# Mutating a nanobody against a LysR family regulator

The surface this nanobody covered, on a LysR family transcriptional regulator from Enterobacteriaceae, was a patch of helices and loops where aromatic and aliphatic side chains lay among aspartates and arginines.

Target: MLNLQRVTMFIAVVDAGSFTLAAAALGQTKAVVSFNVRQLENELGVTLLLRSTRRLRLTDAGVLFYQRGWRS

Starting nanobody: EVQLVESGGGLVQAGGSLRLSCAASGSIREFLLSRWYRQAPGKQRELVASIDSGGRTTYVDSVKGRFTISRDNAENTLYLQMNSLKPEDTAVYYCWDLVLTRTAEVYWGQGTQVTVSS

Folding the sequences together gives this model.
Amino acid sequence: MLNLQRVTMFIAVVDAGSFTLAAAALGQTKAVVSFNVRQLENELGVTLLLRSTRRLRLTDAGVLFYQRGWRS
Amino acid sequence: EVQLVESGGGLVQAGGSLRLSCAASGSIREFLLSRWYRQAPGKQRELVASIDSGGRTTYVDSVKGRFTISRDNAENTLYLQMNSLKPEDTAVYYCWDLVLTRTAEVYWGQGTQVTVSS
């Protein structure tokens, strides 16, 4: 059973293209959003996002997980 | 580096039509997912329509039957055909792409204004 709050935060980060914009959309701090995405990655045992100073990037697992949350 | 440039916005009377374009440039291997968002004054940005790499589309209920999202892969251009426009459709429209280059990356356009007069 996945933690739905953490999944929601991950999806919001991808939708917004940044942790800062996702945090604003969720009414949360960047720190809370980043922590929950990291915890999701730890629970899954895989990295979903490559954190970059210029652009949000997803791993292959990140793309797969995002698309599954999208119910494609 | 990928760049997204929207065009096709403008002023139109209620009941009219506009077609928005989002031209993508750069070294793109595949569009994994494309979307149009809009943001009206004083409101949060909302999803309008999505199209995936297989051509499956989804729409927010308020635009179903009036708007059509499509992509021309030969031109790397995303479209939003907007028919039967209402004043409530007035917003800045943004394209959003999840693009495969070397990695999967998210890009936003700068937005194009659509104003629907009553």
């Amino acid at each position: 059973m996945l933690n739905l709050q953490r999944v929601t935060m991950f999806i919001a980060v991808v939708d917004a293209g940044s942790f800062t914009l996702a945090a604003a959309a969720l009414g949360q701090t960047k720190a809370v959003v980043s922590f929950n995405v990291r915890q999701l990655e730890n629970e899954l045992g895989v990295t979903l996002l490559l954190r970059s100073t210029r652009r949000l990037r997803l791993t292959d697992a990140g793309v797969l997980f995002y698309q599954r949350g999208w119910r494609s | 580096e990928v760049q997204l440039v929207e065009s096709g916005g403008g002023l139109v009377q209620a009941g009219g039509s506009l077609r928005l374009s989002c031209a993508a440039s750069g070294s793109i291997r595949e569009f994994l997912l494309s979307r149009w968002y809009r943001q009206a004054p004083g409101k949060q940005r909302e999803l309008v329509a999505s199209i995936d790499s297989g051509g499956r589309t989804t729409y927010v209920d308020s635009v179903k039957g009036r708007f059509t999202i499509s992509r021309d892969n030969a031109e790397n251009t995303l479209y939003l055909q907007m028919n039967s426009l209402k004043p409530e459709d007035t917003a800045v429209y943004y394209c959003w792409d999840l693009v495969l280059t070397r990695t999967a990356e998210v890009y936003w356009g700068q937005g194009t204004q659509v104003t629907v007069s009553s």

Every structure and every verdict on binding here came from computation rather than measurement. Numbering runs sequentially along each chain, without an antibody scheme.

Initially, binder Arg35 in CDR1, the first binding loop, formed a salt bridge with target Asp15, hydrogen-bonded to target Tyr66 and lay against target Trp70. In CDR3, Trp96 hydrogen-bonded to the backbone of target Asp15, while Glu105 paired with target Arg57. Each trial was compared with the parent, the best design so far.

## Trial 1: Ile35 and Tyr96

With isoleucine in place of Arg35 and tyrosine in place of Trp96, the modelled interface deteriorated. No reliable pose emerged. Both original residues had bonded to target Asp15, so disrupting that anchorage was a plausible cause.

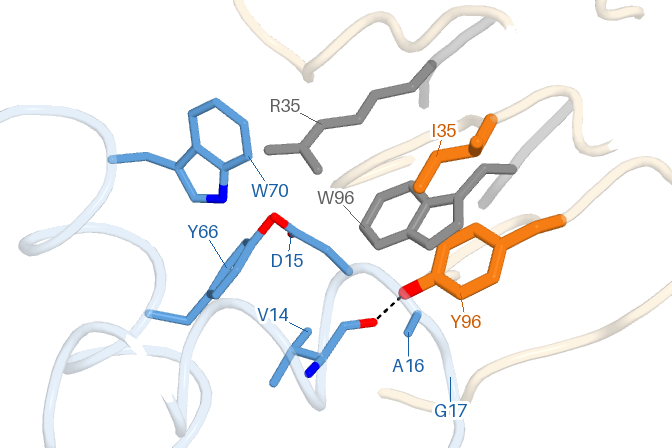
Isoleucine in place of Arg35 and tyrosine in place of Trp96 near target Asp15 and Tyr66, with old side chains gray, new ones orange and target residues blue. Here and below, any dashes link polar atoms that lie close in one sampled model; the description keeps to bonds found in a majority of the models.

## Trial 2: Gly52 and Asn56

Glycine in place of Asp52 and asparagine in place of Arg56, both in CDR2, worsened the modelled interface and left the pose uncertain. The old contacts offered little explanation: only Arg56 had even grazed the target, at its Arg71.

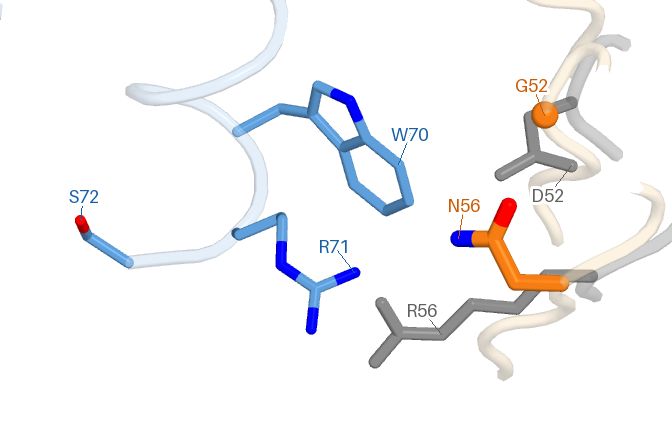
Glycine in place of Asp52 and asparagine in place of Arg56, with target Trp70 and Arg71.

## Trial 3: Lys100

Lysine in place of Leu100 improved the modelled interface and was carried forward. This CDR3 leucine had made no lasting contact, whereas the long, positive lysine reached target Asp60. Their salt bridge probably explained the gain.

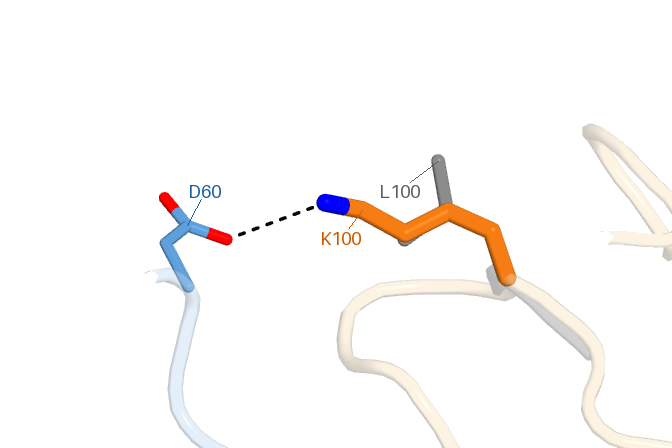
Lysine in place of Leu100, with target Asp60.

## Trial 4: Tyr32 and Gly33

With tyrosine in place of Leu32 and glycine in place of Leu33, the modelled interface deteriorated sharply. Tyrosine kept the contact with target Val63, while position 33 brushed target Trp70 instead of Tyr66. Binder Val106 lost its hydrogen bond to target Arg55. Glycine may also have loosened CDR1.

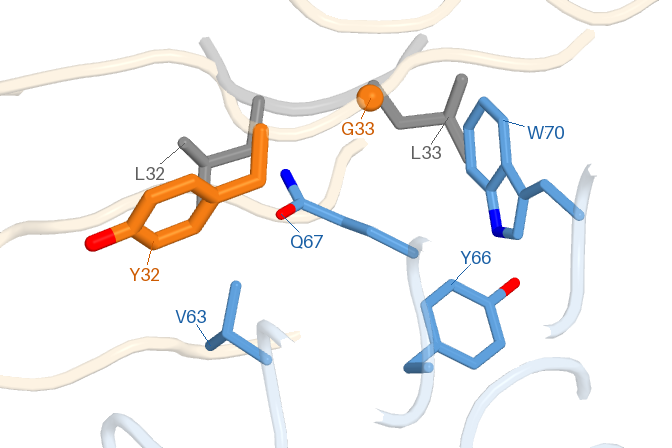
Tyrosine in place of Leu32 and glycine in place of Leu33, with target Val63, Tyr66 and Trp70.

## Trial 5: Ser56 and Ile106

Serine in place of Arg56 and isoleucine in place of Val106 made the modelled interface much worse. Position 56 had no stable contact either way. The larger isoleucine reached target Val14 and Leu58, but the backbone hydrogen bond to target Arg55 disappeared, and binder Leu98 left target Tyr66. Extra bulk may have displaced CDR3.

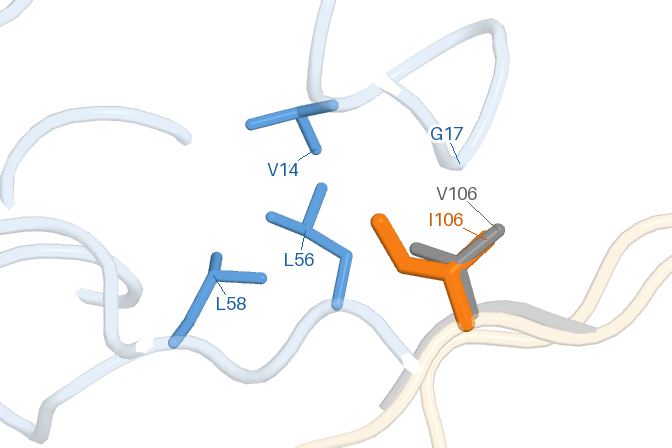
Isoleucine in place of Val106, with target Val14, Gly17 and Leu58.

## Trial 6: Ile33 and Trp104

Given isoleucine in place of Leu33 and tryptophan in place of Ala104, the modelled interface improved, and both mutations were kept. Tryptophan preserved alanine's backbone bond with target Leu58, while its broad ring covered target Leu58 and Val63, and it hydrogen-bonded to target Asp60. Isoleucine settled more closely against target Tyr66. Either could have helped.

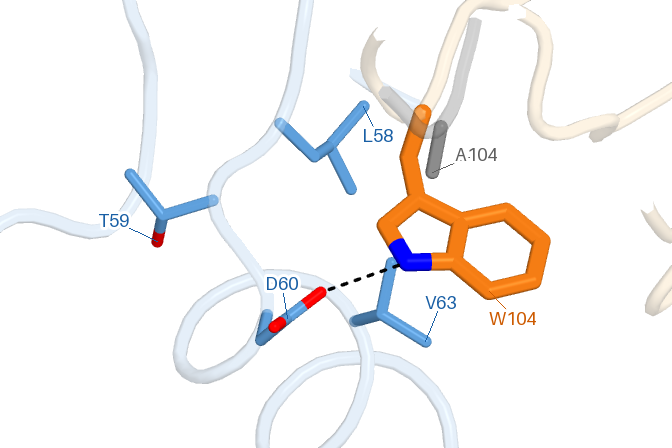
Tryptophan in place of Ala104, with target Leu58, Asp60 and Val63.

## Trial 7: Tyr32, Arg50, Val103 and Phe107

This trial put tyrosine in place of Leu32, arginine in place of Ser50, valine in place of Thr103 and phenylalanine in place of Tyr107. The modelled interface deteriorated greatly. All four positions kept their partners, and tyrosine added a hydrogen bond to target Gln67. Although binder Glu105 slipped off target Arg55, the contacts hardly explained such a fall.

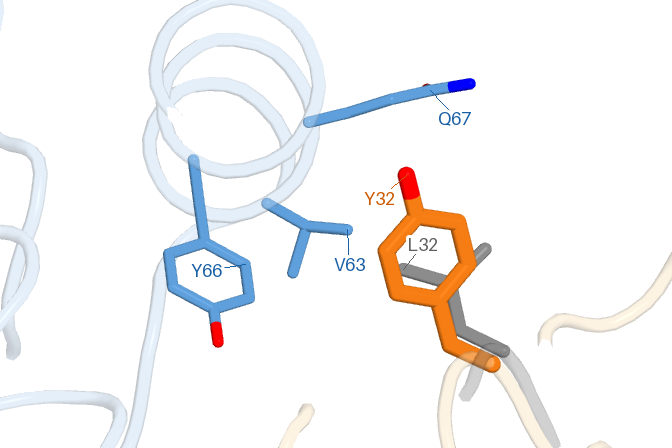
Tyrosine in place of Leu32, with target Val63 and Gln67.

## Trial 8: Leu33, Asn56, Leu99 and Gly100

Leucine in place of Ile33, asparagine in place of Arg56, leucine in place of Val99 and glycine in place of Lys100 left the modelled interface far poorer. The salt bridge to target Asp60 vanished and packing against target Tyr66 faded. These losses apparently outweighed any relief from removing the positive charge near target Arg71.

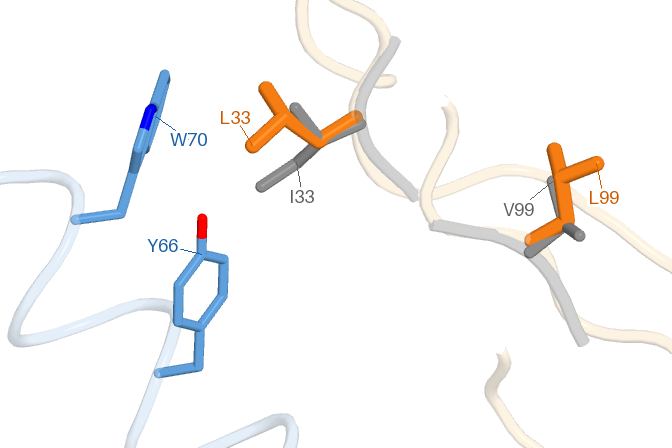
Leucine in place of both Ile33 and Val99, with target Tyr66 and Trp70.

## Trial 9: Arg32 and His107

With arginine in place of Leu32 and histidine in place of Tyr107, the modelled interface improved greatly, giving a new parent. Each kept the old packing and added a hydrogen bond, arginine to target Gln67 and histidine to target Arg55. Binder Thr103 also gained one to target Arg57. Adding polar bonds without sacrificing packing probably helped.

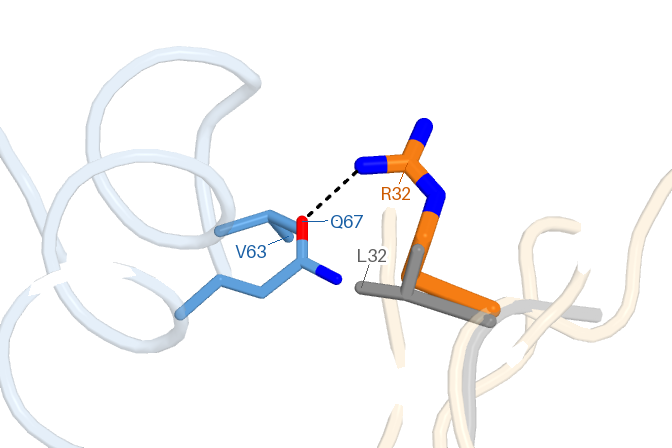
Arginine in place of Leu32, with target Val63 and Gln67.

## Trial 10: Leu32, Leu33, Trp50 and Leu99

Leucine in place of each of Arg32, Ile33 and Val99, with tryptophan in place of Ser50, improved the modelled interface. All four entered the parent. Where serine had made no stable contact, the CDR2 tryptophan lay against target Trp70 and Arg71, suitable partners for an aromatic ring. Position 32 withdrew, and binder Ser53 took over hydrogen bonding to target Gln67. These gains may have offset losses that included binder Lys100's salt bridge.

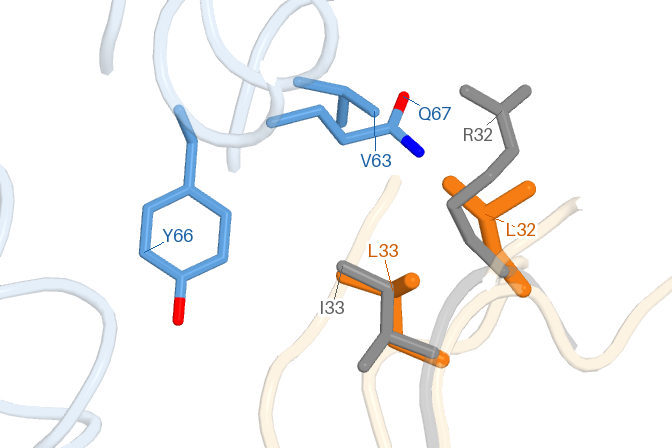
Leucine in place of both Arg32 and Ile33, with target Val63, Tyr66 and Gln67.

## Trial 11: Tyr35 and Pro106

Tyrosine in place of Arg35 and proline in place of Val106 caused a steep deterioration of the modelled interface, with no trustworthy pose. Tyrosine lacked the charge to pair with target Asp15, and proline may have distorted the backbone near target Arg55.

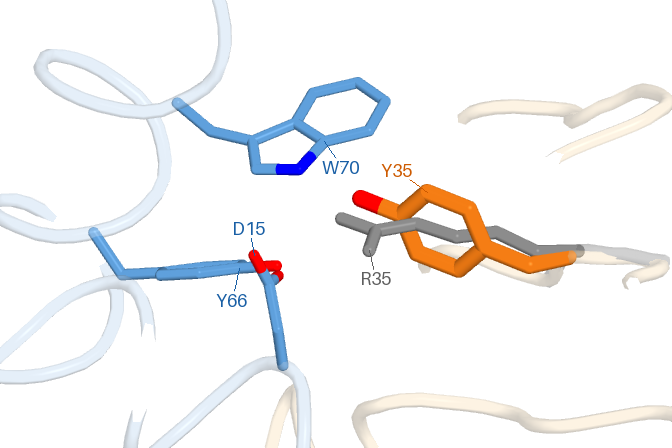
Tyrosine in place of Arg35, overlaid on the parent's pose, with target Asp15, Tyr66 and Trp70.

## Trial 12: Lys32, Val98, Gln103 and Trp105

With lysine in place of Leu32, valine in place of Leu98, glutamine in place of Thr103 and tryptophan in place of Glu105, the modelled interface became much worse. Target Arg57 lost both its salt bridge and its hydrogen bond, and the shorter valine only skimmed target Val63. The remaining packing seemingly could not replace those polar bonds.

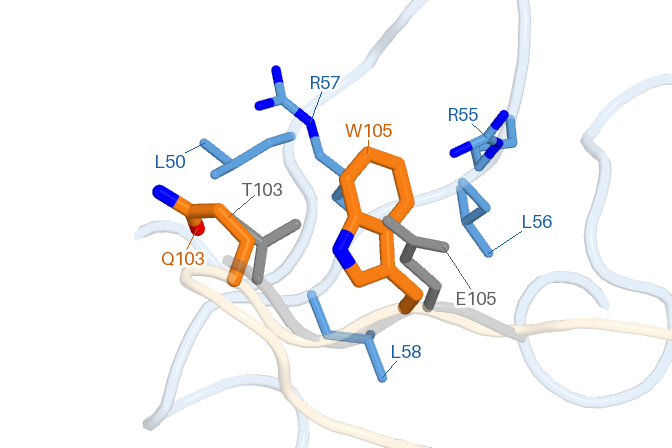
Tryptophan in place of Glu105 and glutamine in place of Thr103, with target Arg55 and Arg57.

## Trial 13: Ile32, Tyr33, Glu53 and Tyr107

Next came isoleucine in place of Leu32, tyrosine in place of Leu33, glutamate in place of Ser53 and tyrosine in place of His107. The modelled interface deteriorated severely. Hydrogen bonds from position 53 to target Gln67 and from 107 to target Arg55 were lost, and binder Trp50 left target Arg71. Any of these could have contributed.

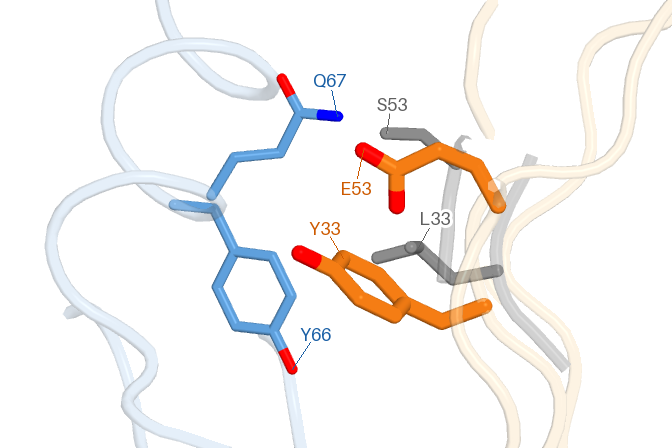
Tyrosine in place of Leu33 and glutamate in place of Ser53, with target Tyr66 and Gln67.

## Trial 14: Ile32

Isoleucine in place of Leu32, alone, worsened the modelled interface. It pressed against target Gln67, which leucine had merely brushed, but binder Ser53 lost its hydrogen bond there. Binder Leu33 and Leu98 also switched partners, suggesting that branching nearer the backbone disturbed the surrounding fit.

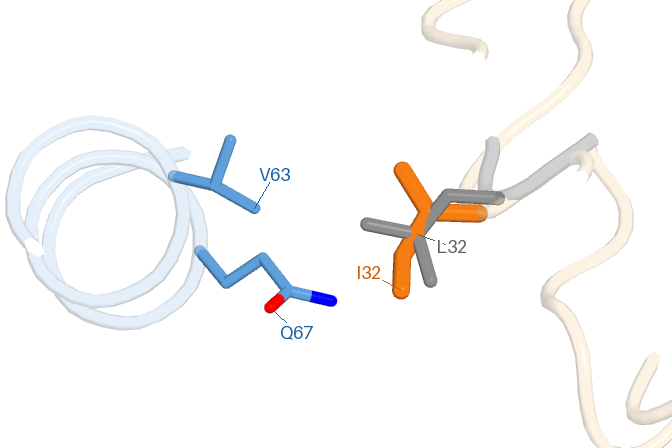
Isoleucine in place of Leu32, with target Val63 and Gln67.

## Trial 15: Tyr103

Tyrosine in place of Thr103 left the modelled interface essentially unchanged, so threonine stayed. Packing against target Leu50 and Arg57 persisted without the hydrogen bond to the latter. That bond may have been dispensable, or the ring may have compensated.

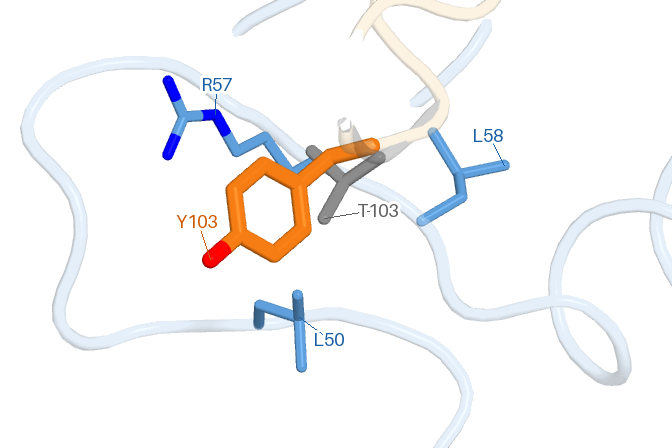
Tyrosine in place of Thr103, with target Leu50 and Arg57.

## Trial 16: Lys35, Val53, Phe96 and Val100

With lysine in place of Arg35, phenylalanine in place of Trp96 and valine in place of both Ser53 and Lys100, the modelled interface deteriorated sharply. No dependable pose remained. Lysine kept the charge but lacked arginine's flat, hydrogen-bonding tip, while the side chains of Phe96 and Val53 could not donate hydrogen bonds, which plausibly cost anchorage at target Asp15 and Gln67.

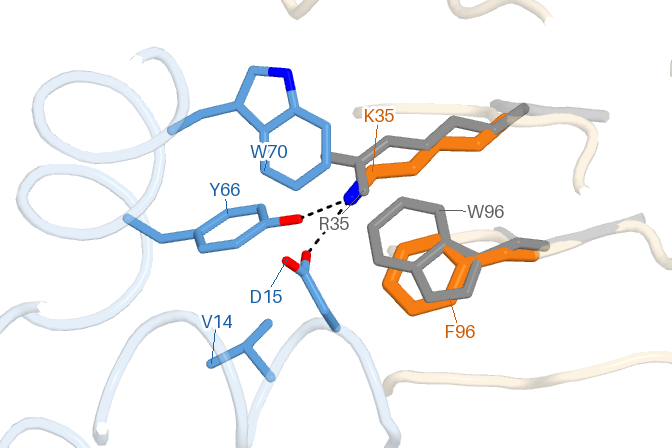
Lysine in place of Arg35 and phenylalanine in place of Trp96, with target Asp15, Tyr66 and Trp70.

## Trial 17: Phe53, Tyr96, Ser103 and Met106

Phenylalanine in place of Ser53, tyrosine in place of Trp96, serine in place of Thr103 and methionine in place of Val106 made the modelled interface far worse. Phenylalanine and methionine spread over more surface, but the hydrogen bonds to target Gln67 and Arg57 disappeared. Tyrosine bonded to the backbone of target Val14 instead of Asp15, and binder Arg35 lost target Tyr66 and Trp70. The added packing apparently came at the expense of the central contacts.

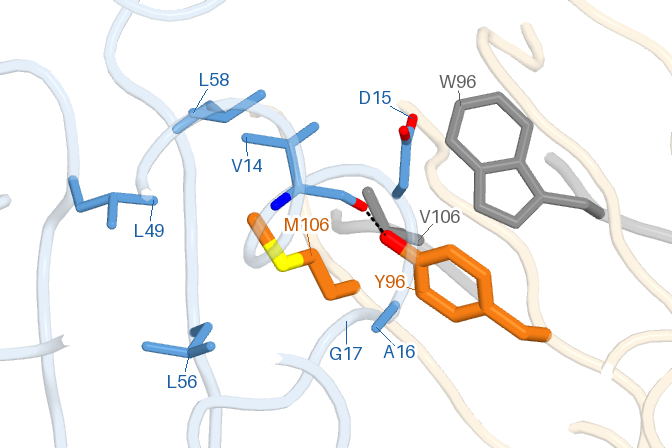
Methionine in place of Val106 and tyrosine in place of Trp96, with target Val14, Asp15, Gly17 and Leu58.

## The final design

The best design came from trial 10, and its confidently predicted interface was far better than the starting one. It carried tryptophan in place of both Ser50 and Ala104, leucine in place of Val99, lysine in place of Leu100 and histidine in place of Tyr107.

Final nanobody: EVQLVESGGGLVQAGGSLRLSCAASGSIREFLLSRWYRQAPGKQRELVAWIDSGGRTTYVDSVKGRFTISRDNAENTLYLQMNSLKPEDTAVYYCWDLLKTRTWEVHWGQGTQVTVSS

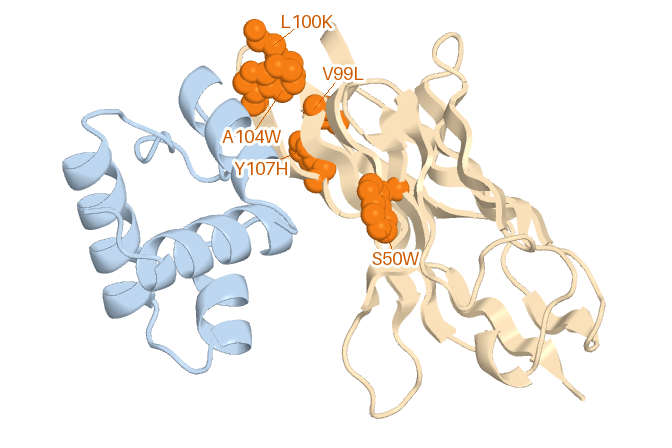
The final complex, with the target pale blue, the binder pale orange and side chains that differ from the start as orange spheres.

## What this target wants from a binder

The predictions favored keeping binder Arg35 and Trp96 against target Asp15 and Tyr66. Every variant that altered either fared worse, though always with other mutations present. Along the target's arginine-bearing loop, they favored acidic Glu105, hydrogen-bonding His107 and compact Val106, while binder position 103 tolerated an aromatic ring.

The better models also placed binder Trp104 over target Leu58 and Val63, Trp50 against target Trp70 and Arg71, and small, polar Ser53 beside target Gln67. Binder Lys100 helped when introduced near target Asp60, although its salt bridge did not persist.

The predictions disfavored isoleucine at binder position 32, and combinations that introduced glycine into the binding loops, enlarged Val106 or traded several polar bonds for bulk.